The target was human phosphatidylinositol 3-kinase regulatory subunit beta.

Target sequence: GPLGSMAGPEGFQYRALYPFRRERPEDLELLPGDVLVVSRAALQALGVAEGGERCPQSVGWMPGLNERTRQRGDFPGTYVEFLGPVALAR

Starting minibinder sequence: MRELIEELLSLLGYTEEAHEKVEEIIRAYEAKRAREAADGVIEFSAEYGNEETRPVFAKLQLAFFTLDKGRLSEEEVEERIREMIEKLRAQ

Co-folded model of the target and the binder:
Amino acid sequence: GPLGSMAGPEGFQYRALYPFRRERPEDLELLPGDVLVVSRAALQALGVAEGGERCPQSVGWMPGLNERTRQRGDFPGTYVEFLGPVALAR
Amino acid sequence: MRELIEELLSLLGYTEEAHEKVEEIIRAYEAKRAREAADGVIEFSAEYGNEETRPVFAKLQLAFFTLDKGRLSEEEVEERIREMIEKLRAQ
Repeated sequence: GPLGSMAGPEGFQYRALYPFRRERPEDLELLPGDVLVVSRAALQALGVAEGGERCPQSVGWMPGLNERTRQRGDFPGTYVEFLGPVALAR
Repeated sequence: MRELIEELLSLLGYTEEAHEKVEEIIRAYEAKRAREAADGVIEFSAEYGNEETRPVFAKLQLAFFTLDKGRLSEEEVEERIREMIEKLRAQ
């Protein structure tokens, strides 16, 4: 029969350590303390191996959602710290 | 680039010994290996950074990484470092 549901994170949360101002239209502004969500699929598309999500500074530019503003865009991984896995909403 | 990095470190309060530790970073940058330079900044910041200096190193690392991705020119990287220096001098 079909495989059962697999447990696992659909995304990952990060906390902004430093402010980041938009310099290009695709940039996602950050204020310290902001929470960013990055999907597992996005990290896979960037070639990040399992576990690499824990080292955002080594990933570089990351696509994500800022939970405070509900804005999407690219932000620098070196400006955030890894918080942990999260189930993605809708 | 060397003069900008040396001025930045001096303003951040690092001694001559720390300047010697960044030689690999400077050499990598001068050899057009911007990603290697960016990685070197990460390593330097982990070993020698503190709460006050890590934000500056994060900006420096980002500039080198972005250059490696072709989203900045070397002139733009230097301008960003000069802005870091100017902000530190205003403190």

All structures and effects on binding described here came from computational prediction, and none was measured in a laboratory.

## Mutant 1: position 54

The first edit was Arg54 to Tyr, in the binder's fourth helix, where the arginine only grazed the target's Tyr18. The mutant ranked worse than the parent sequence, at this stage the starting design, and was discarded. It could not be placed reliably on the target, and so faint an original contact did not explain the loss.

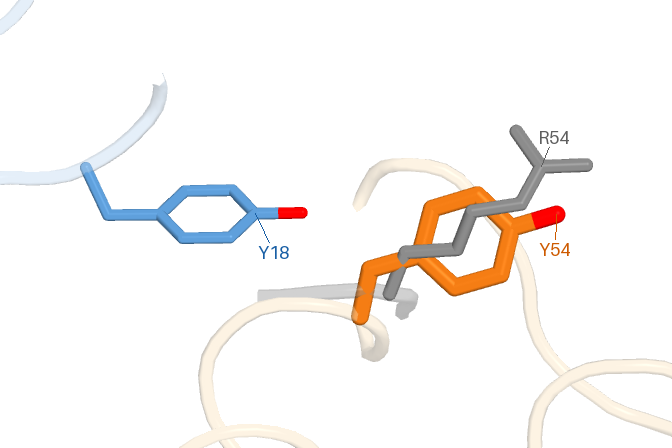
Arg54 to Tyr beside the target's Tyr18, with the old side chain in gray, the new one in orange and target residues in blue. The close-ups each come from a single predicted structure, whose polar contacts are dashed; a bond that most other predictions lack is treated as absent in the text.

## Mutant 2: positions 45 and 66

Two binder edits were combined, Ser45 to Asn in the third helix and Thr66 to Ser in the fourth. Ser45 had no lasting contact with the target, whereas Thr66 hydrogen-bonded to the target's Trp61. Predicted affinity rose sharply, and this mutant became the parent sequence. Asn45 also stayed off the target, and Ser66 only brushed Trp61. These contacts did not account for the gain, and neither edit could be credited alone.

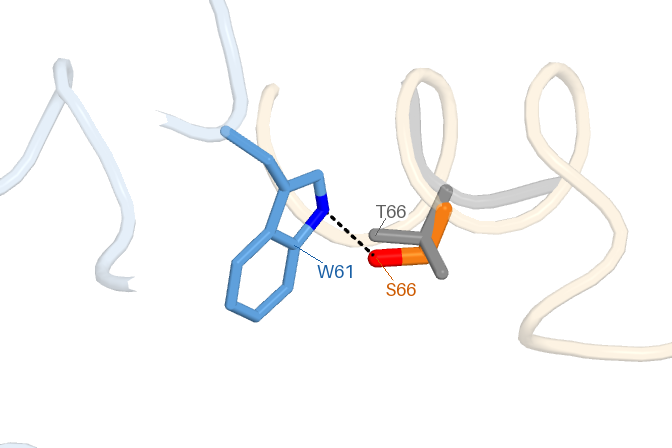
Thr66 to Ser beside the target's Trp61.

## Mutant 3: position 71

In a binder loop, Arg71 was changed to Gln. The arginine formed a salt bridge with the target's Asp27 and lay against its Trp61 and Arg24, making a backbone hydrogen bond with the latter despite their like charges. The edit was predicted to diminish binding greatly and was rejected. No dependable bound arrangement emerged, probably because the shorter, neutral glutamine could not replace the salt bridge.

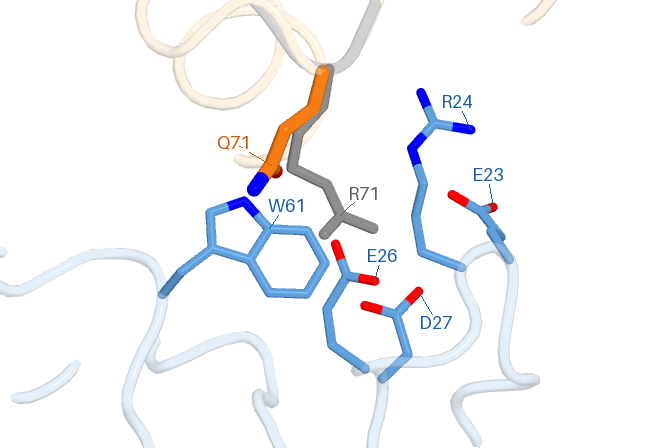
Arg71 to Gln, overlaid on the parent pose, with the target's Glu23, Arg24, Glu26, Asp27 and Trp61.

## Mutant 4: position 58

Ala58 to Leu enlarged a residue of the binder's fourth helix that nestled against the target's Tyr18 and Tyr79. This mutant ranked far worse and was dropped. Leu58 retained only Tyr18. The binder's Phe65 gained contact with the target's Ser58, but its Pro55 lost Tyr18 and its Gln61 lost a hydrogen bond to the target's Thr78. The branched side chain apparently displaced the helix from a site too shallow to hold it.

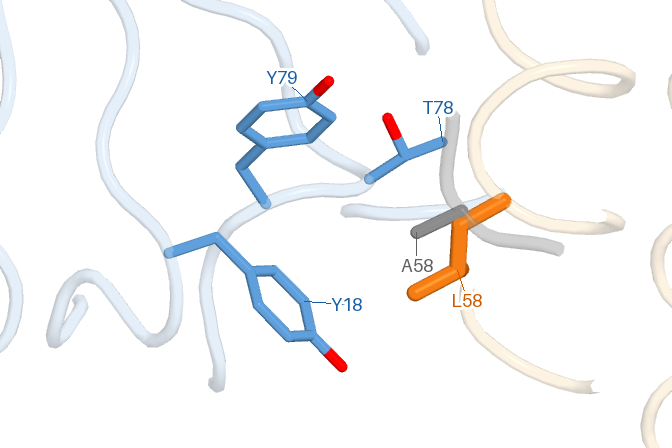
Ala58 to Leu with the target's Tyr18, Thr78 and Tyr79.

## Mutant 5: position 72

The binder's Leu72, a loop residue without persistent target contacts, was changed to Trp. Predicted affinity fell, and the parent sequence was kept. The tryptophan only skimmed the target's Glu23 and Arg24. Its large ring may have disturbed the loop carrying Arg71 while gaining little from these charged neighbours.

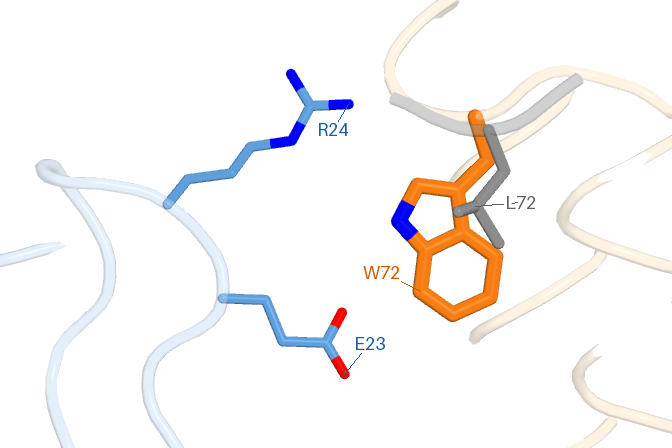
Leu72 to Trp near the target's Glu23 and Arg24.

## Mutant 6: position 39

Asp39 to Leu replaced an acidic residue in the binder's third helix that made no consistent contact with the target. The edit was predicted to boost binding greatly and was carried forward. Leu39 rested against the target's Ser58, as the binder's Ile42 now did too. The binder's Ala58 gained contact and a backbone hydrogen bond with the target's Thr78, while Gln61 lost its hydrogen bond there. A nonpolar side chain, cheaper to shield from water than a carboxylate, probably let the helices settle more closely.

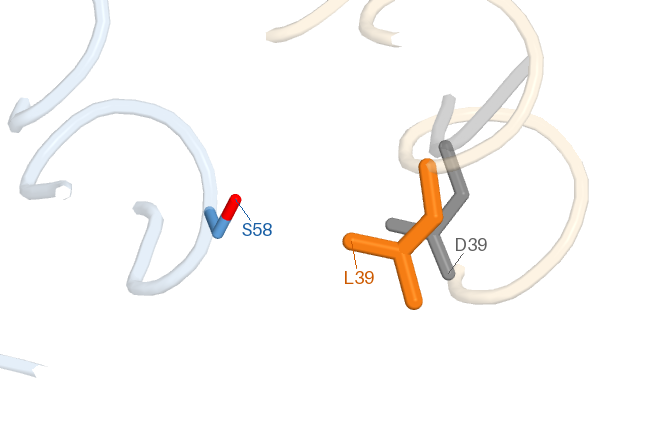
Asp39 to Leu beside the target's Ser58.

## Mutant 7: position 54

The binder's Arg54, now in faint contact with the target's Leu17 and Tyr18, was changed to Ile. The mutant ranked worse than the new parent sequence and was set aside. Ile54 kept only a glancing contact with Tyr18. As tyrosine had also fared worse, this peripheral site may have suited a flexible, charged residue, although the contacts offered little explanation.

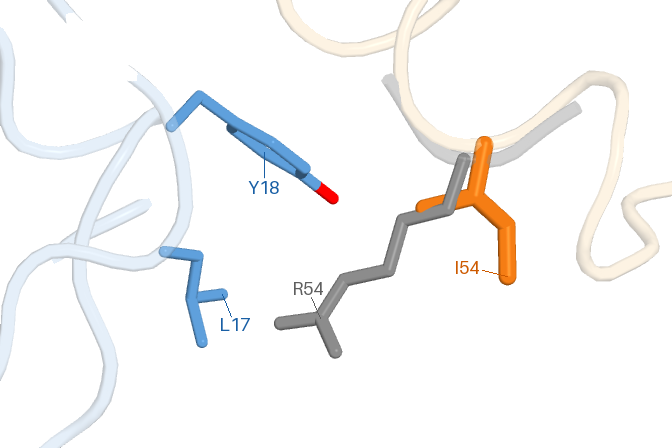
Arg54 to Ile near the target's Leu17 and Tyr18.

## Mutant 8: position 71

Arg71 to Ile altered the binder loop, where the arginine now formed salt bridges with the target's Glu23 and Asp27 alongside its contacts with Arg24 and Trp61. Predicted affinity fell steeply, so arginine was retained. Ile71 still lay against Arg24 and Trp61, but the salt bridges and backbone hydrogen bond disappeared, and the binder's Ala58 lost its hold on the target's Thr78. Nonpolar contact alone seemed insufficient here.

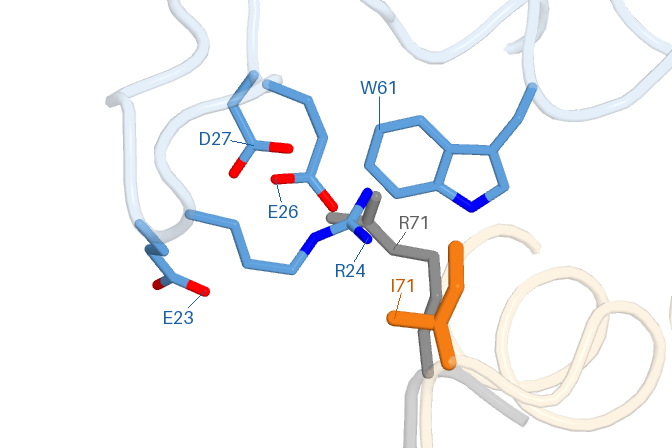
Arg71 to Ile with the target's Glu23, Arg24, Glu26, Asp27 and Trp61.

## Mutant 9: position 39

The binder's Leu39, which leaned on the target's Ser58, was exchanged for Ile. The mutant ranked about level with the parent sequence, and leucine stayed. Ile39 met the same serine, suggesting that nonpolar bulk mattered more than the exact branching.

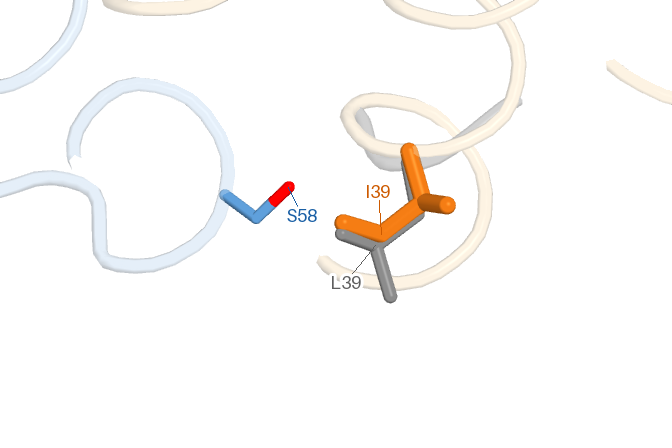
Leu39 to Ile beside the target's Ser58.

## Mutant 10: position 69

Lys69 to Phe changed a residue of the binder's fourth helix that lay against the target's Trp61. The edit was predicted to diminish binding severely and was not kept. The mutant's position on the target was uncertain. A rigid ring may have fitted poorly where the flexible lysine chain could follow the tryptophan, and the lost charge may also have mattered.

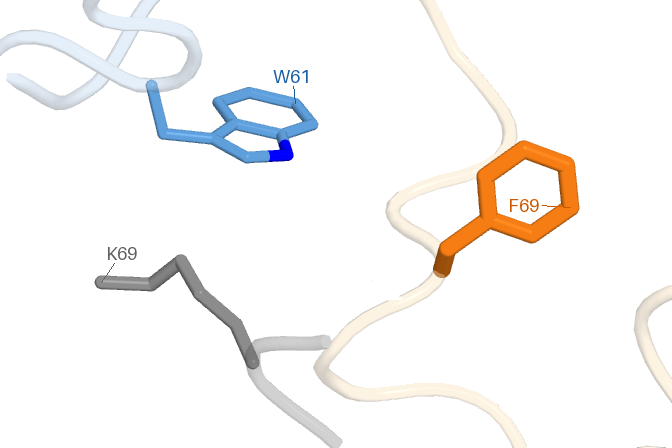
Lys69 to Phe, overlaid on the parent pose, beside the target's Trp61.

## Mutant 11: position 71

Arg71 to Gln was tried again, this time in the binder carrying Leu39, where the arginine engaged the target's Glu23, Arg24, Asp27 and Trp61. The mutant ranked far worse and was rejected. It again lacked a reliable bound structure, implying that the gain at position 39 could not make up for losing the arginine.

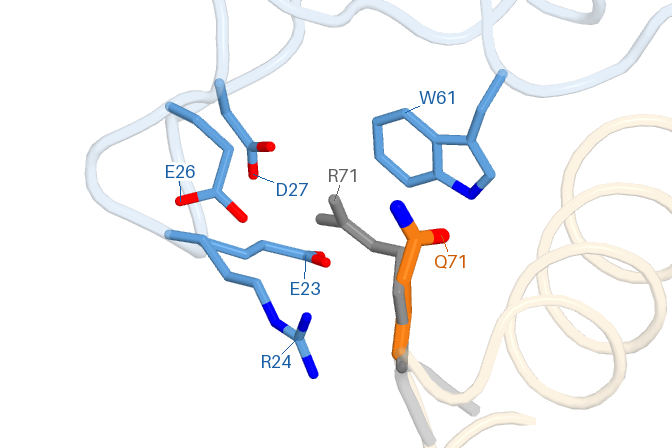
Arg71 to Gln, overlaid on the parent pose, with the target's Glu23, Arg24, Glu26, Asp27 and Trp61.

## Mutant 12: positions 58 and 71

The binder's Ala58 to Ser was paired with Arg71 to Asp. The alanine touched the target's Tyr18, Thr78 and Tyr79, with a backbone hydrogen bond to Thr78, while the arginine bridged to Glu23 and Asp27. Predicted affinity fell sharply, and both edits were discarded. No trustworthy complex was obtained. Repulsion between Asp71 and the target's acidic residues was a plausible cause, but the serine's share could not be separated.

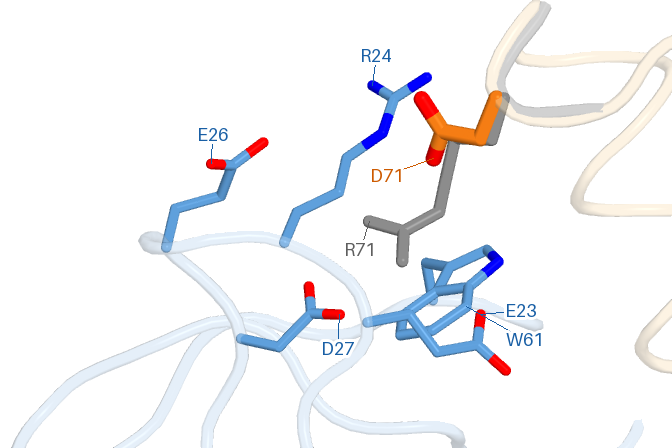
Arg71 to Asp, overlaid on the parent pose, with the target's Glu23, Arg24, Glu26, Asp27 and Trp61.

## Mutant 13: position 66

The binder's Ser66, which in the current parent sequence hydrogen-bonded to the target's Trp61, was changed to Val. This was predicted to diminish binding greatly, and serine was kept. The binding mode could not be established. Valine resembles the original threonine in shape but lacks the hydroxyl that threonine and serine share, so the lost hydrogen bond was a likely cause.

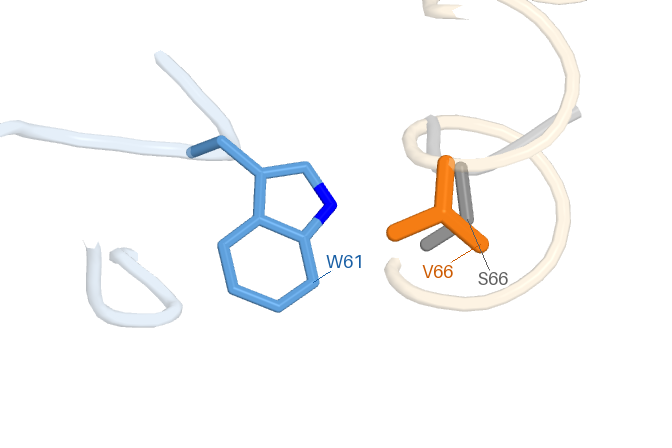
Ser66 to Val, overlaid on the parent pose, beside the target's Trp61.

## Mutant 14: position 71

Arg71 to Tyr put an aromatic ring in place of the binder side chain that paired with the target's Glu23 and Asp27 and lay along Arg24 and Trp61. The mutant ranked far worse and was abandoned, with no convincing placement on the target. Like glutamine, isoleucine and aspartate, tyrosine lacks the positive charge that this site appeared to need.

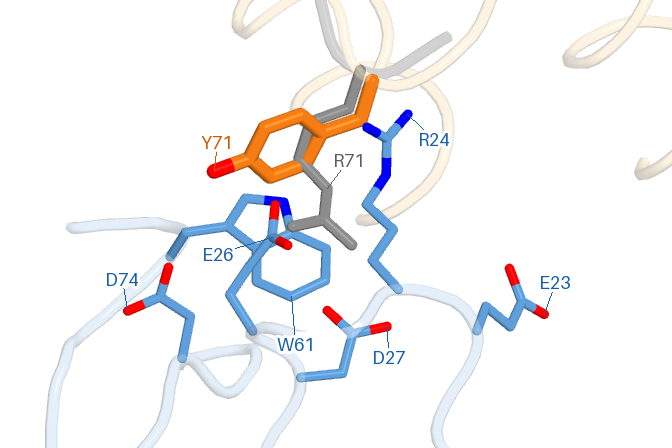
Arg71 to Tyr with the target's Glu23, Arg24, Glu26, Asp27, Trp61 and Asp74.

## Mutant 15: positions 62 and 80

Leu62 to Gln, in the binder's fourth helix, accompanied Arg80 to His, in the fifth. The leucine sat against the target's Trp61, Pro76 and Tyr79, and the arginine formed a salt bridge with its Glu23. Predicted affinity fell heavily, and neither edit was retained. Gln62 kept Trp61 and Pro76 but traded Tyr79 for contact and a hydrogen bond with Thr78. His80 lost the salt bridge, and the binder's Ile42 left the target's Ser58. A polar amide in a hydrophobic patch and the lost charge pairing could both have contributed.

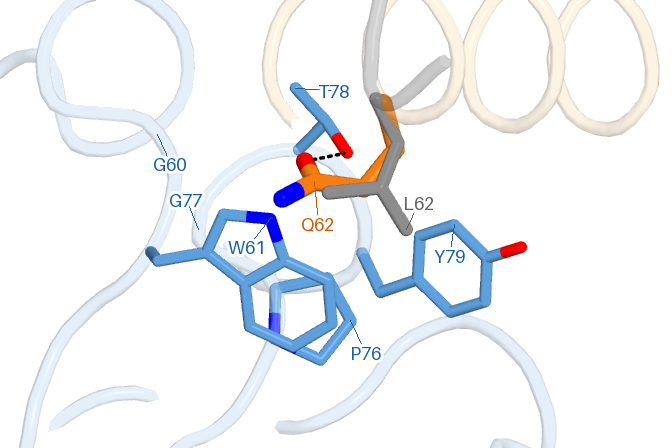
Leu62 to Gln with the target's Gly60, Trp61, Pro76, Gly77, Thr78 and Tyr79.

## Mutant 16: positions 59 and 80

Here Arg80 to His was combined with Lys59 to His in the binder's fourth helix. Arg80 paired with the target's Glu23, and Lys59 lightly touched its Tyr79. The mutant ranked worse, leaving the parent sequence unchanged. His59 still grazed Tyr79, while His80 only brushed Glu23, probably because histidine is shorter and mostly uncharged. The milder decline hinted that Gln62 had added to the previous loss, although no edit in either pair was tested alone.

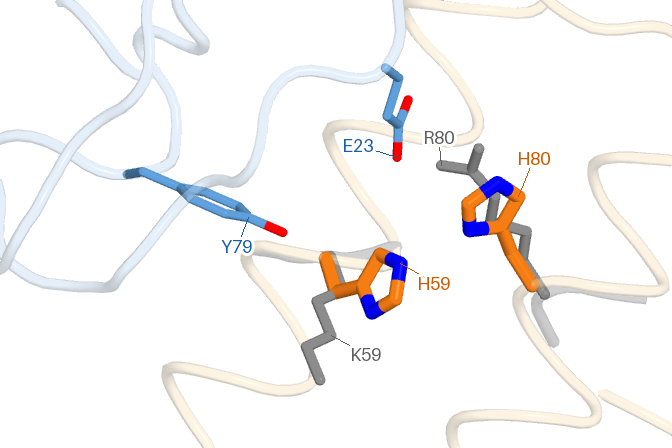
Arg80 to His and Lys59 to His with the target's Glu23 and Tyr79.

## Mutant 17: position 42

Ile42 to Val shortened a side chain in the binder's third helix that touched the target's Gln57 and Ser58. The edit was predicted to boost binding and was adopted. Val42 kept Gln57 but no longer met Ser58. The smaller residue may have eased crowding near Leu39, though the contacts alone did not explain the gain.

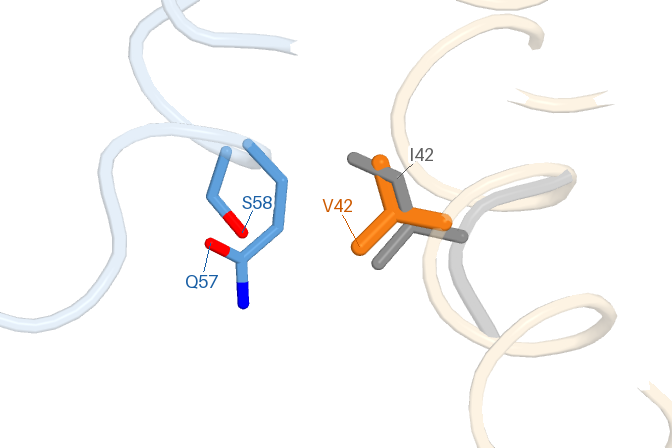
Ile42 to Val with the target's Gln57 and Ser58.

## What the predictions favored

The best design, mutant 17, carried Asp39 to Leu, Ile42 to Val, Ser45 to Asn and Thr66 to Ser. It ranked far better than the start, and its interface was predicted with confidence.

Final sequence: MRELIEELLSLLGYTEEAHEKVEEIIRAYEAKRAREAALGVVEFNAEYGNEETRPVFAKLQLAFFSLDKGRLSEEEVEERIREMIEKLRAQ

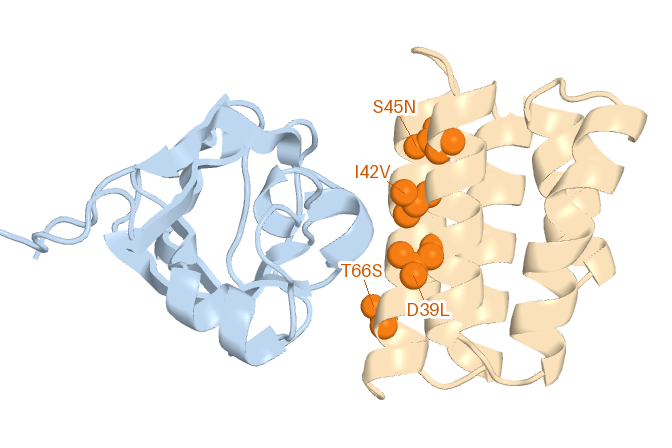
The final complex, with the target in pale blue, the binder in pale orange and side chains differing from the start as orange spheres.

The predictions favored arginine at binder position 71, spanning the target's Glu23, Asp27 and Trp61, with Arg80 also reaching Glu23. Along the binder's fourth helix, they favored a small alanine at 58 against the target's Tyr18, Thr78 and Tyr79, and a hydroxyl at 66 and lysine at 69 beside its Trp61. Leu62 covered the target's Trp61, Pro76 and Tyr79, though its value was never isolated, and the untested Arg35, Pro55, Gln61 and Phe65 supplied further binder contacts. In the third helix, the preference was for leucine or isoleucine at 39 against the target's Ser58 and a compact valine at 42 against its Gln57.

The changes to avoid, on these predictions, were removing the positive charge at binder position 71, adding bulk at 58, losing the hydroxyl at 66, keeping aspartate at 39, placing isoleucine at 54, and introducing aromatic rings at 54, 69 or 72.